# Tuning a minibinder against a DUF6916 family protein

Target, a DUF6916 family protein or one domain of it: MPRLGAEPGTYDDFTIDRFLPRVGEVFHVVGEASEPIAILLSEITRLASDDSPIRTRMPFSLVFHAPPGVRLEQQIYRVENPEMEPFDCFLVPIGPDPFGMRFEAVYT

Starting binder, 74 residues: MSEAAEVILILMRMAKKVEAEEYGDSSLFDRAIEAIESDDKELAREVAEEAEEEYPDNERMKVFASFLKKMLEQ

This is the structural model for those sequences.
Amino acid sequence: MPRLGAEPGTYDDFTIDRFLPRVGEVFHVVGEASEPIAILLSEITRLASDDSPIRTRMPFSLVFHAPPGVRLEQQIYRVENPEMEPFDCFLVPIGPDPFGMRFEAVYT
Amino acid sequence: MSEAAEVILILMRMAKKVEAEEYGDSSLFDRAIEAIESDDKELAREVAEEAEEEYPDNERMKVFASFLKKMLEQ
Repeated sequence: MPRLGAEPGTYDDFTIDRFLPRVGEVFHVVGEASEPIAILLSEITRLASDDSPIRTRMPFSLVFHAPPGVRLEQQIYRVENPEMEPFDCFLVPIGPDPFGMRFEAVYT
Repeated sequence: MSEAAEVILILMRMAKKVEAEEYGDSSLFDRAIEAIESDDKELAREVAEEAEEEYPDNERMKVFASFLKKMLEQ
């Protein structure tokens, strides 16, 4: 019986500690163009200031930078990084800066 | 050169084109690009620190410095 490869991760499975080691790394948006679209994880922000025992995870946001001209809409994209299972990520364009395009993913 | 460094170079070159006028001289971007291309960690650190010292309240220059510092951690 063949066992399929890793299933894509689900939104609720990702904690801030999964992403912290990936700051400064490239992730790839796949399935949108003939080549994967490179986006750089540039920032992680904690959205709460305490270690509440009630909370299931520390809420956080990710900011990715992409080269100028990269156009992603506000939608769910399949994203990959070699150290993580592939995952579906809701990316929101938050406006460019001088370096290029910026996209945010929020995990609460 | 790593893929991350290649992406950072693209971002730096684009920022140089867009922001050179605002910062009054492109030498910080030129030196950042040189540091990344040469894997010169001492130069990268110097440029990042200079950017933070010269432009302490400029959010774009904070991002500039953070890219250089992330390259140093690879």

The target's site combines a strand surface, including Val26, His28, Leu40, Ser42 and His65, with loops around Val23, Pro67 and Phe99. The binder meets it with helices 1 and 4. All structures and binding changes here are computed predictions, not measurements.

Each trial modifies the template, the best design so far, and only improvements are carried forward. Residues are the binder's unless assigned to the target.

## Trial 1: Leucine in place of Glu3

Is this substitution deleterious to binding?

Prediction: Yes, it is deleterious. Glu3, in helix 1, rests against target Val26 and hydrogen-bonds to target His28. Leucine cannot make that bond, a plausible cause, though the variant cannot be placed reliably.

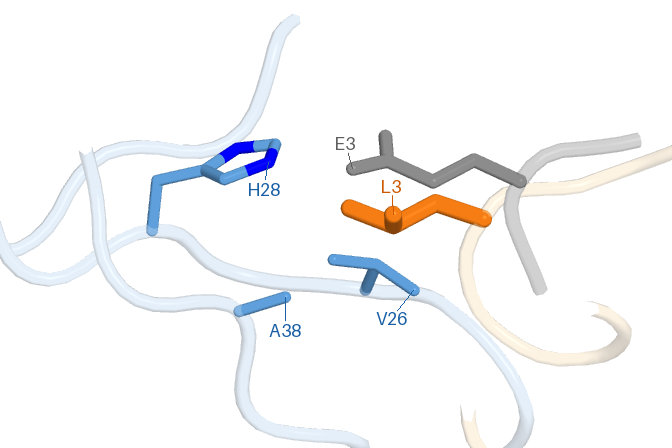
Leucine (orange) in place of Glu3 (gray), overlaid on the template's pose, with target Val26 and His28 (blue). Dashes in these pictures mark polar contacts in a single prediction; the text follows the consensus of the predictions, so the two can differ.

## Trial 2: Leucine in place of Met12, tyrosine in place of Phe67, methionine in place of Lys70

Do these substitutions compromise recognition of the target?

Prediction: Yes, recognition is compromised. In the template, Met12 grazes target Phe99, Phe67 lies against target Leu40, Ser42 and Phe99, and Lys70 meets target Val23 and Gly24. The variant's pose is uncertain, and no single substitution can be blamed.

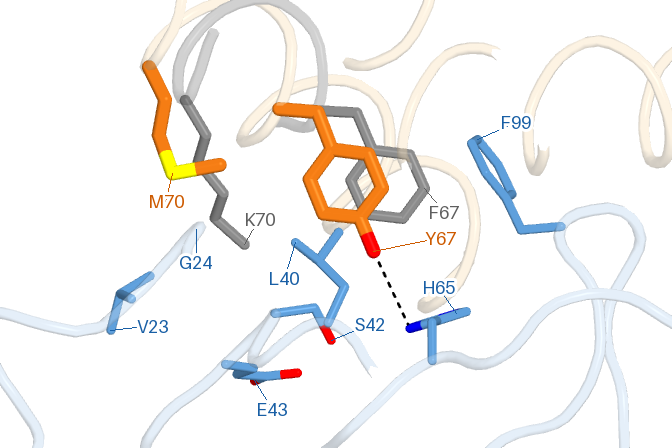
Tyrosine in place of Phe67 and methionine in place of Lys70, with target Val23, Leu40 and Phe99.

## Trial 3: Serine in place of Glu3

Does this variant bind less or more avidly than the template?

Prediction: Less avidly. Serine is polar but perhaps too short to reach target His28 as glutamate does. No dependable pose is available to check this.

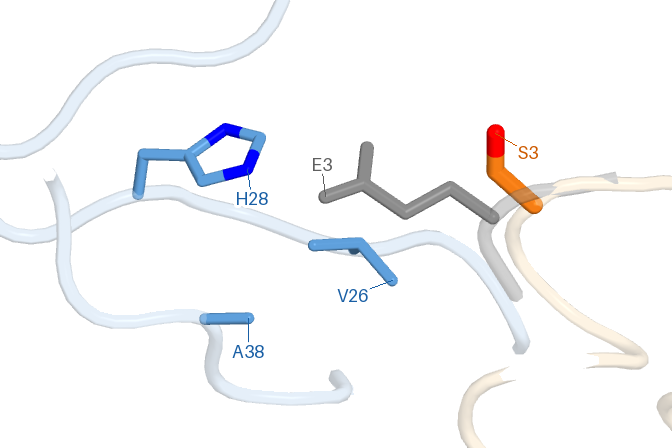
Serine in place of Glu3, overlaid on the template's pose, with target Val26 and His28.

## Trial 4: Valine in place of Glu3

How does this substitution change binding?

Prediction: It erodes binding. The pose is again unresolved. With leucine, serine and valine all falling short, glutamate's combination of reach and hydrogen bonding to target His28 seems to matter.

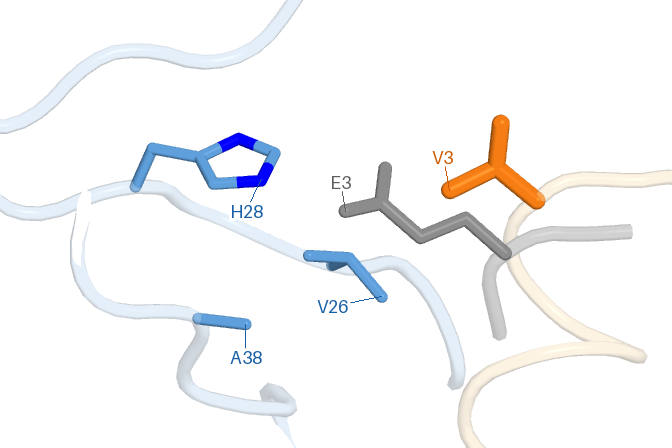
Valine in place of Glu3, with target Val26 and His28.

## Trial 5: Asparagine in place of Met14

Could this substitution cost the binder some grip?

Prediction: No, the grip tightens greatly. Like methionine, asparagine touches target Pro68 from helix 1, but its amide adds a hydrogen bond to the backbone of target Pro98. Val7 and Ile8 also gain contact with target Leu40, and Arg60 with target Phe99, suggesting that engaging this loop seats the whole binder better. This variant becomes the template.

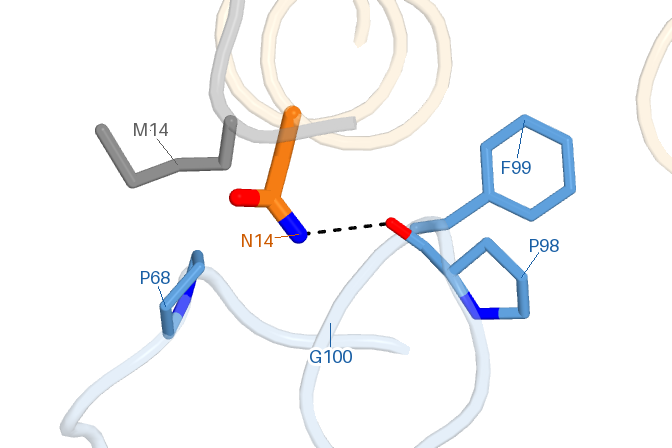
Asparagine in place of Met14, with target Pro68, Pro98 and Phe99.

## Trial 6: Leucine in place of Phe67

Should this be considered a gain-of-binding variant?

Prediction: No, binding is about the same. On helix 4, leucine keeps contact with target Ser42 but loses target Leu40 and Phe99. The contacts do not explain why this costs so little.

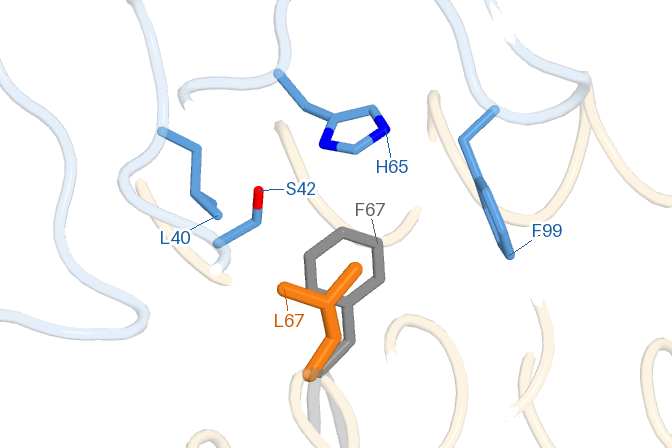
Leucine in place of Phe67, with target Leu40, Ser42 and Phe99.

## Trial 7: Lysine in place of Val63

Is lysine here deleterious to binding?

Prediction: No, it is advantageous. Lysine preserves valine's contact with target Phe99 and adds a salt bridge from helix 4 to target Asp97. That attraction apparently outweighs the like charge of nearby target Arg102. Phe64 also gains contact with target Phe99, and Phe67 with target His65. Lys63 joins the template.

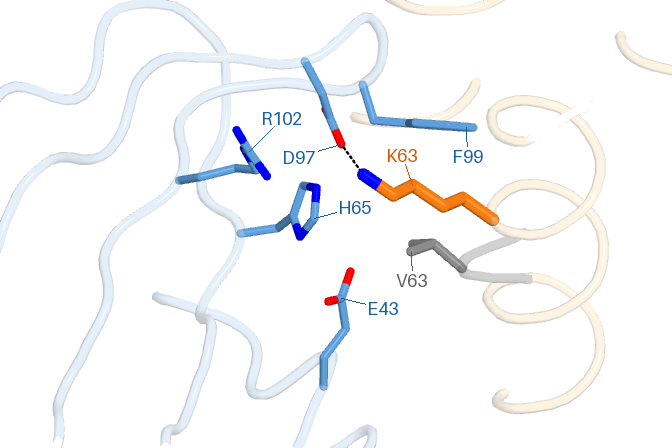
Lysine in place of Val63, with target Asp97, Phe99 and Arg102.

## Trial 8: Leucine in place of Ala4, alanine in place of Val18, glutamine in place of Glu73

Does this combination compromise recognition?

Prediction: No, recognition is essentially unaffected. Leu4 settles against target Val26 and Leu40, which alanine only skims, while Ala18 largely gives up valine's contact with target Pro98. Position 73 still just brushes target Val23. Gains and losses may cancel.

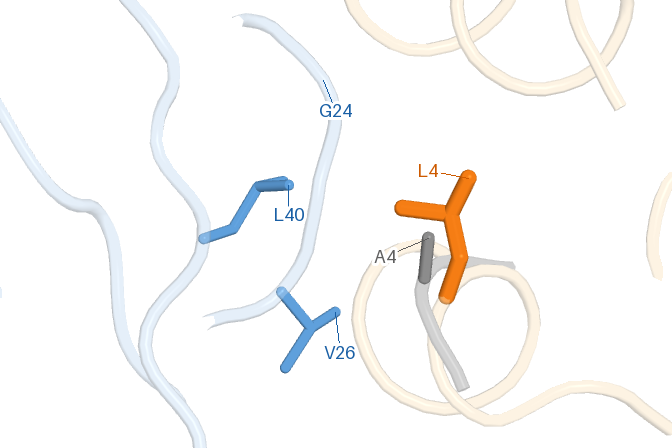
Leucine in place of Ala4, with target Gly24, Val26 and Leu40.

## Trial 9: Glutamine in place of Phe67

Is the target bound less or more avidly?

Prediction: Far less avidly. The phenyl ring spans target Leu40, Ser42, His65 and Phe99, whereas glutamine hardly reaches even target Ser42. Since leucine is tolerated in an earlier template, hydrophobic character probably matters more than aromaticity.

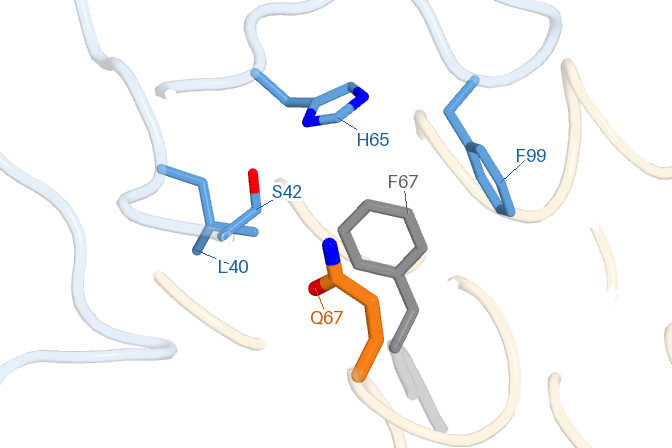
Glutamine in place of Phe67, with target Leu40, Ser42, His65 and Phe99.

## Trial 10: Valine in place of Ile36

What does this substitution do to binding?

Prediction: It erodes binding. Neither side chain, in helix 2, makes lasting contact with the target, yet Lys63 loses its salt bridge, and both it and Arg60 lose target Phe99. The effect is presumably indirect, perhaps through the binder's internal packing.

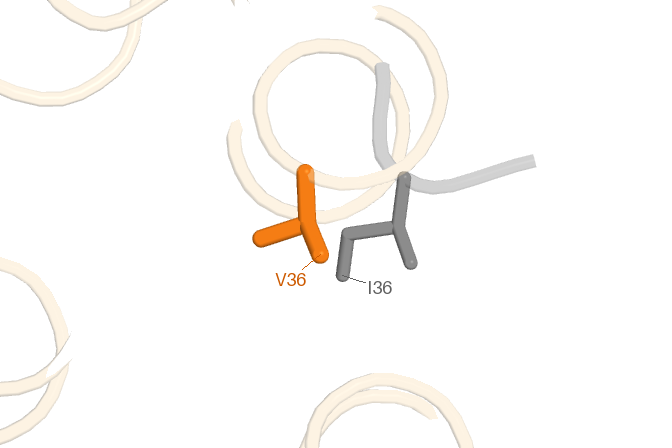
Valine in place of Ile36, with no target residue near enough to draw.

## Trial 11: Leucine in place of Arg60

Could leucine here loosen the binder's grip?

Prediction: No, the grip stays much as before. Either side chain leans from helix 4 onto target Pro98 and Phe99, suggesting that this contact depends on hydrocarbon rather than charge.

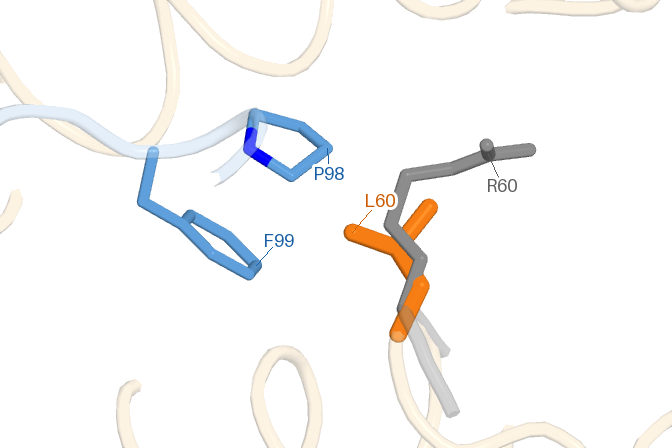
Leucine in place of Arg60, with target Pro98 and Phe99.

## Trial 12: Leucine in place of Ser66, leucine in place of Lys70, lysine in place of Glu73

Does this count as a gain-of-binding variant?

Prediction: Yes, it gains binding. Leu66 reaches target Glu43, where serine has no stable contact. Leu70 retains target Val23 and Gly24 but loses target Ser42. Lys73 hydrogen-bonds to the backbone of target Val23, which glutamate only grazes. Broader engagement of helix 4 may help, but no substitution can be credited alone. All three enter the template.

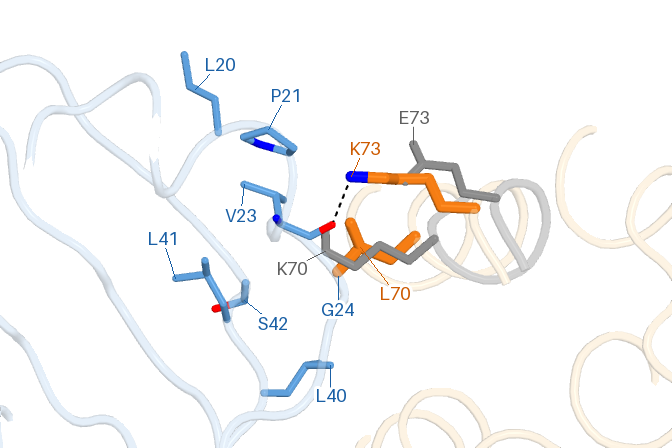
Leucine in place of Lys70 and lysine in place of Glu73, with target Val23, Gly24 and Ser42.

## Trial 13: Phenylalanine in place of Asn14

Is this exchange deleterious to binding?

Prediction: No, it is roughly neutral. Asparagine's hydrogen bonds, now to the backbone of target Pro98 and Phe99, disappear, as does Ala15's backbone bond to target Pro98. The ring lies against target Pro68, Pro98 and Phe99, so nonpolar contact may compensate.

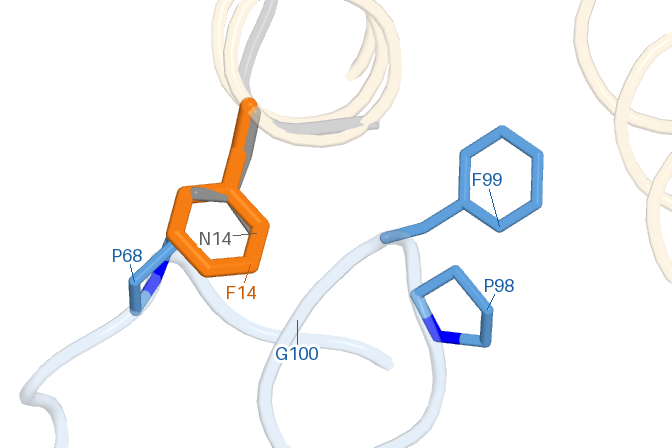
Phenylalanine in place of Asn14, with target Pro68, Pro98 and Phe99.

## Trial 14: Leucine in place of Lys73

Does leucine here compromise recognition?

Prediction: No, recognition is about unchanged. The hydrogen bond to target Val23 gives way to a glancing contact, while Leu70 gains target Ser42. That bond therefore appears dispensable.

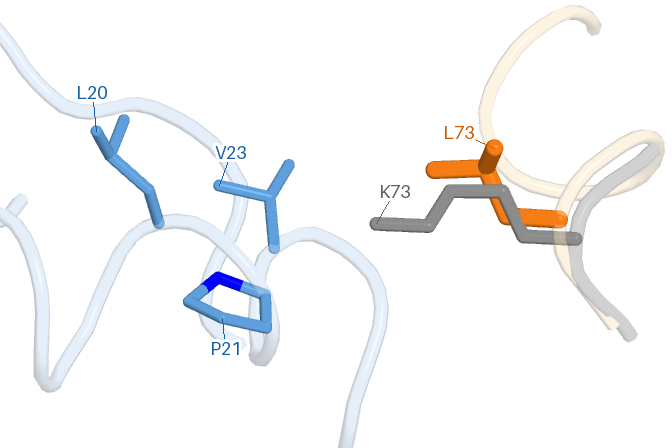
Leucine in place of Lys73, with target Leu20, Pro21 and Val23.

## Trial 15: Arginine in place of Leu11

Does this variant hold the target less or more avidly?

Prediction: Far less avidly. Leu11, in helix 1, nestles against target His65 and Phe99. Arginine keeps the latter but shifts to target Ala66 and Pro67, and other helix 1 contacts rearrange. A long, charged side chain without a salt bridge probably suits this largely nonpolar patch poorly.

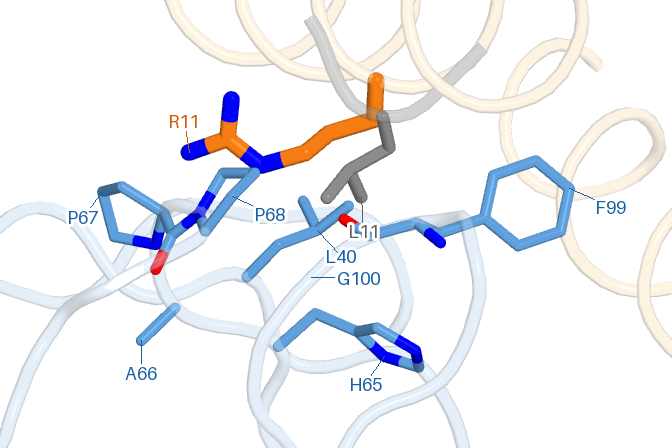
Arginine in place of Leu11, with target His65, Ala66, Pro67 and Phe99.

## Trial 16: Glutamate in place of Leu70

How does binding respond to this substitution?

Prediction: Binding weakens. Glutamate keeps target Gly24 but loses target Val23, and Gln74 loses its hydrogen bond to the backbone of target Gly24. A carboxylate is likely a poor partner for valine's nonpolar side chain.

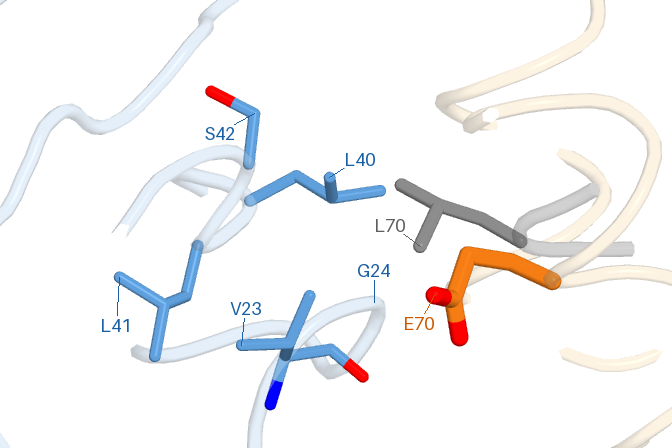
Glutamate in place of Leu70, with target Val23 and Gly24.

## Trial 17: Methionine in place of Ala15

Could methionine here cost some grip?

Prediction: No, the grip stays about the same. Methionine retains alanine's backbone hydrogen bond to target Pro98 and contact with target Phe99, and also presses against the proline. Arg60 loses target Phe99, possibly offsetting that addition.

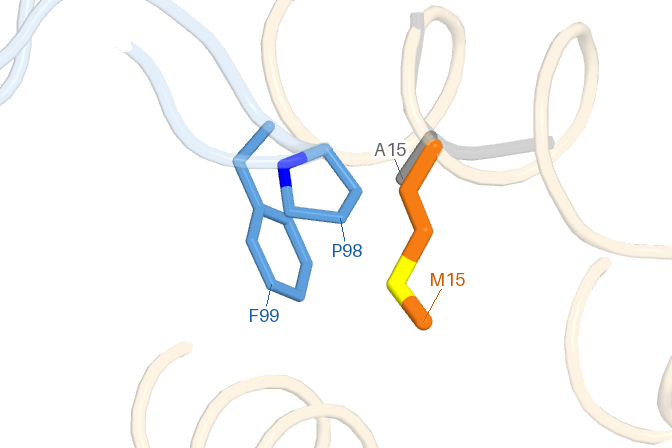
Methionine in place of Ala15, with target Pro98 and Phe99.

## What this target wants from a binder

The best design comes from trial 12 and carries Asn14, Lys63, Leu66, Leu70 and Lys73. It is predicted to bind far better than the start.

Final binder: MSEAAEVILILMRNAKKVEAEEYGDSSLFDRAIEAIESDDKELAREVAEEAEEEYPDNERMKKFALFLKLMLKQ

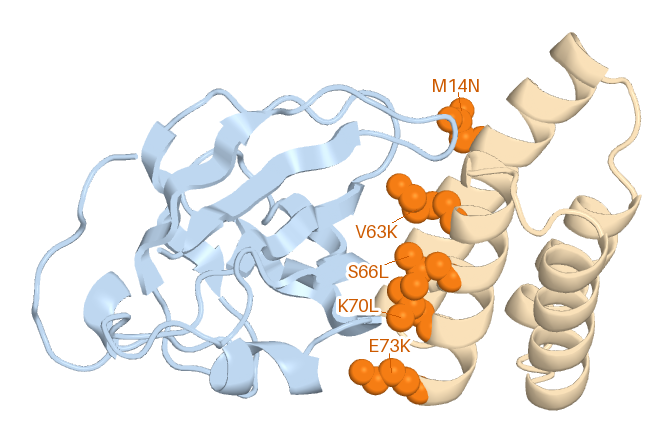
The final complex, with the target pale blue, the binder pale orange and side chains that differ from the start as orange spheres.

The predictions favor hydrophobic side chains at positions 11 and 67, around target His65 and Phe99. They also favor engaging the target's Asp97–Phe99 loop with lysine at 63 and either asparagine or phenylalanine at 14. At the edges, they prefer glutamate at 3 for target His28, and Leu66, Leu70 and Lys73 as a group. Positions 15, 60 and 73 tolerate the alternatives tried.

They disfavor arginine at 11 and glutamine at 67 most strongly. They also argue against glutamate at 70, short or nonpolar residues at 3, and trimming Ile36 to valine, even though it lies outside the interface.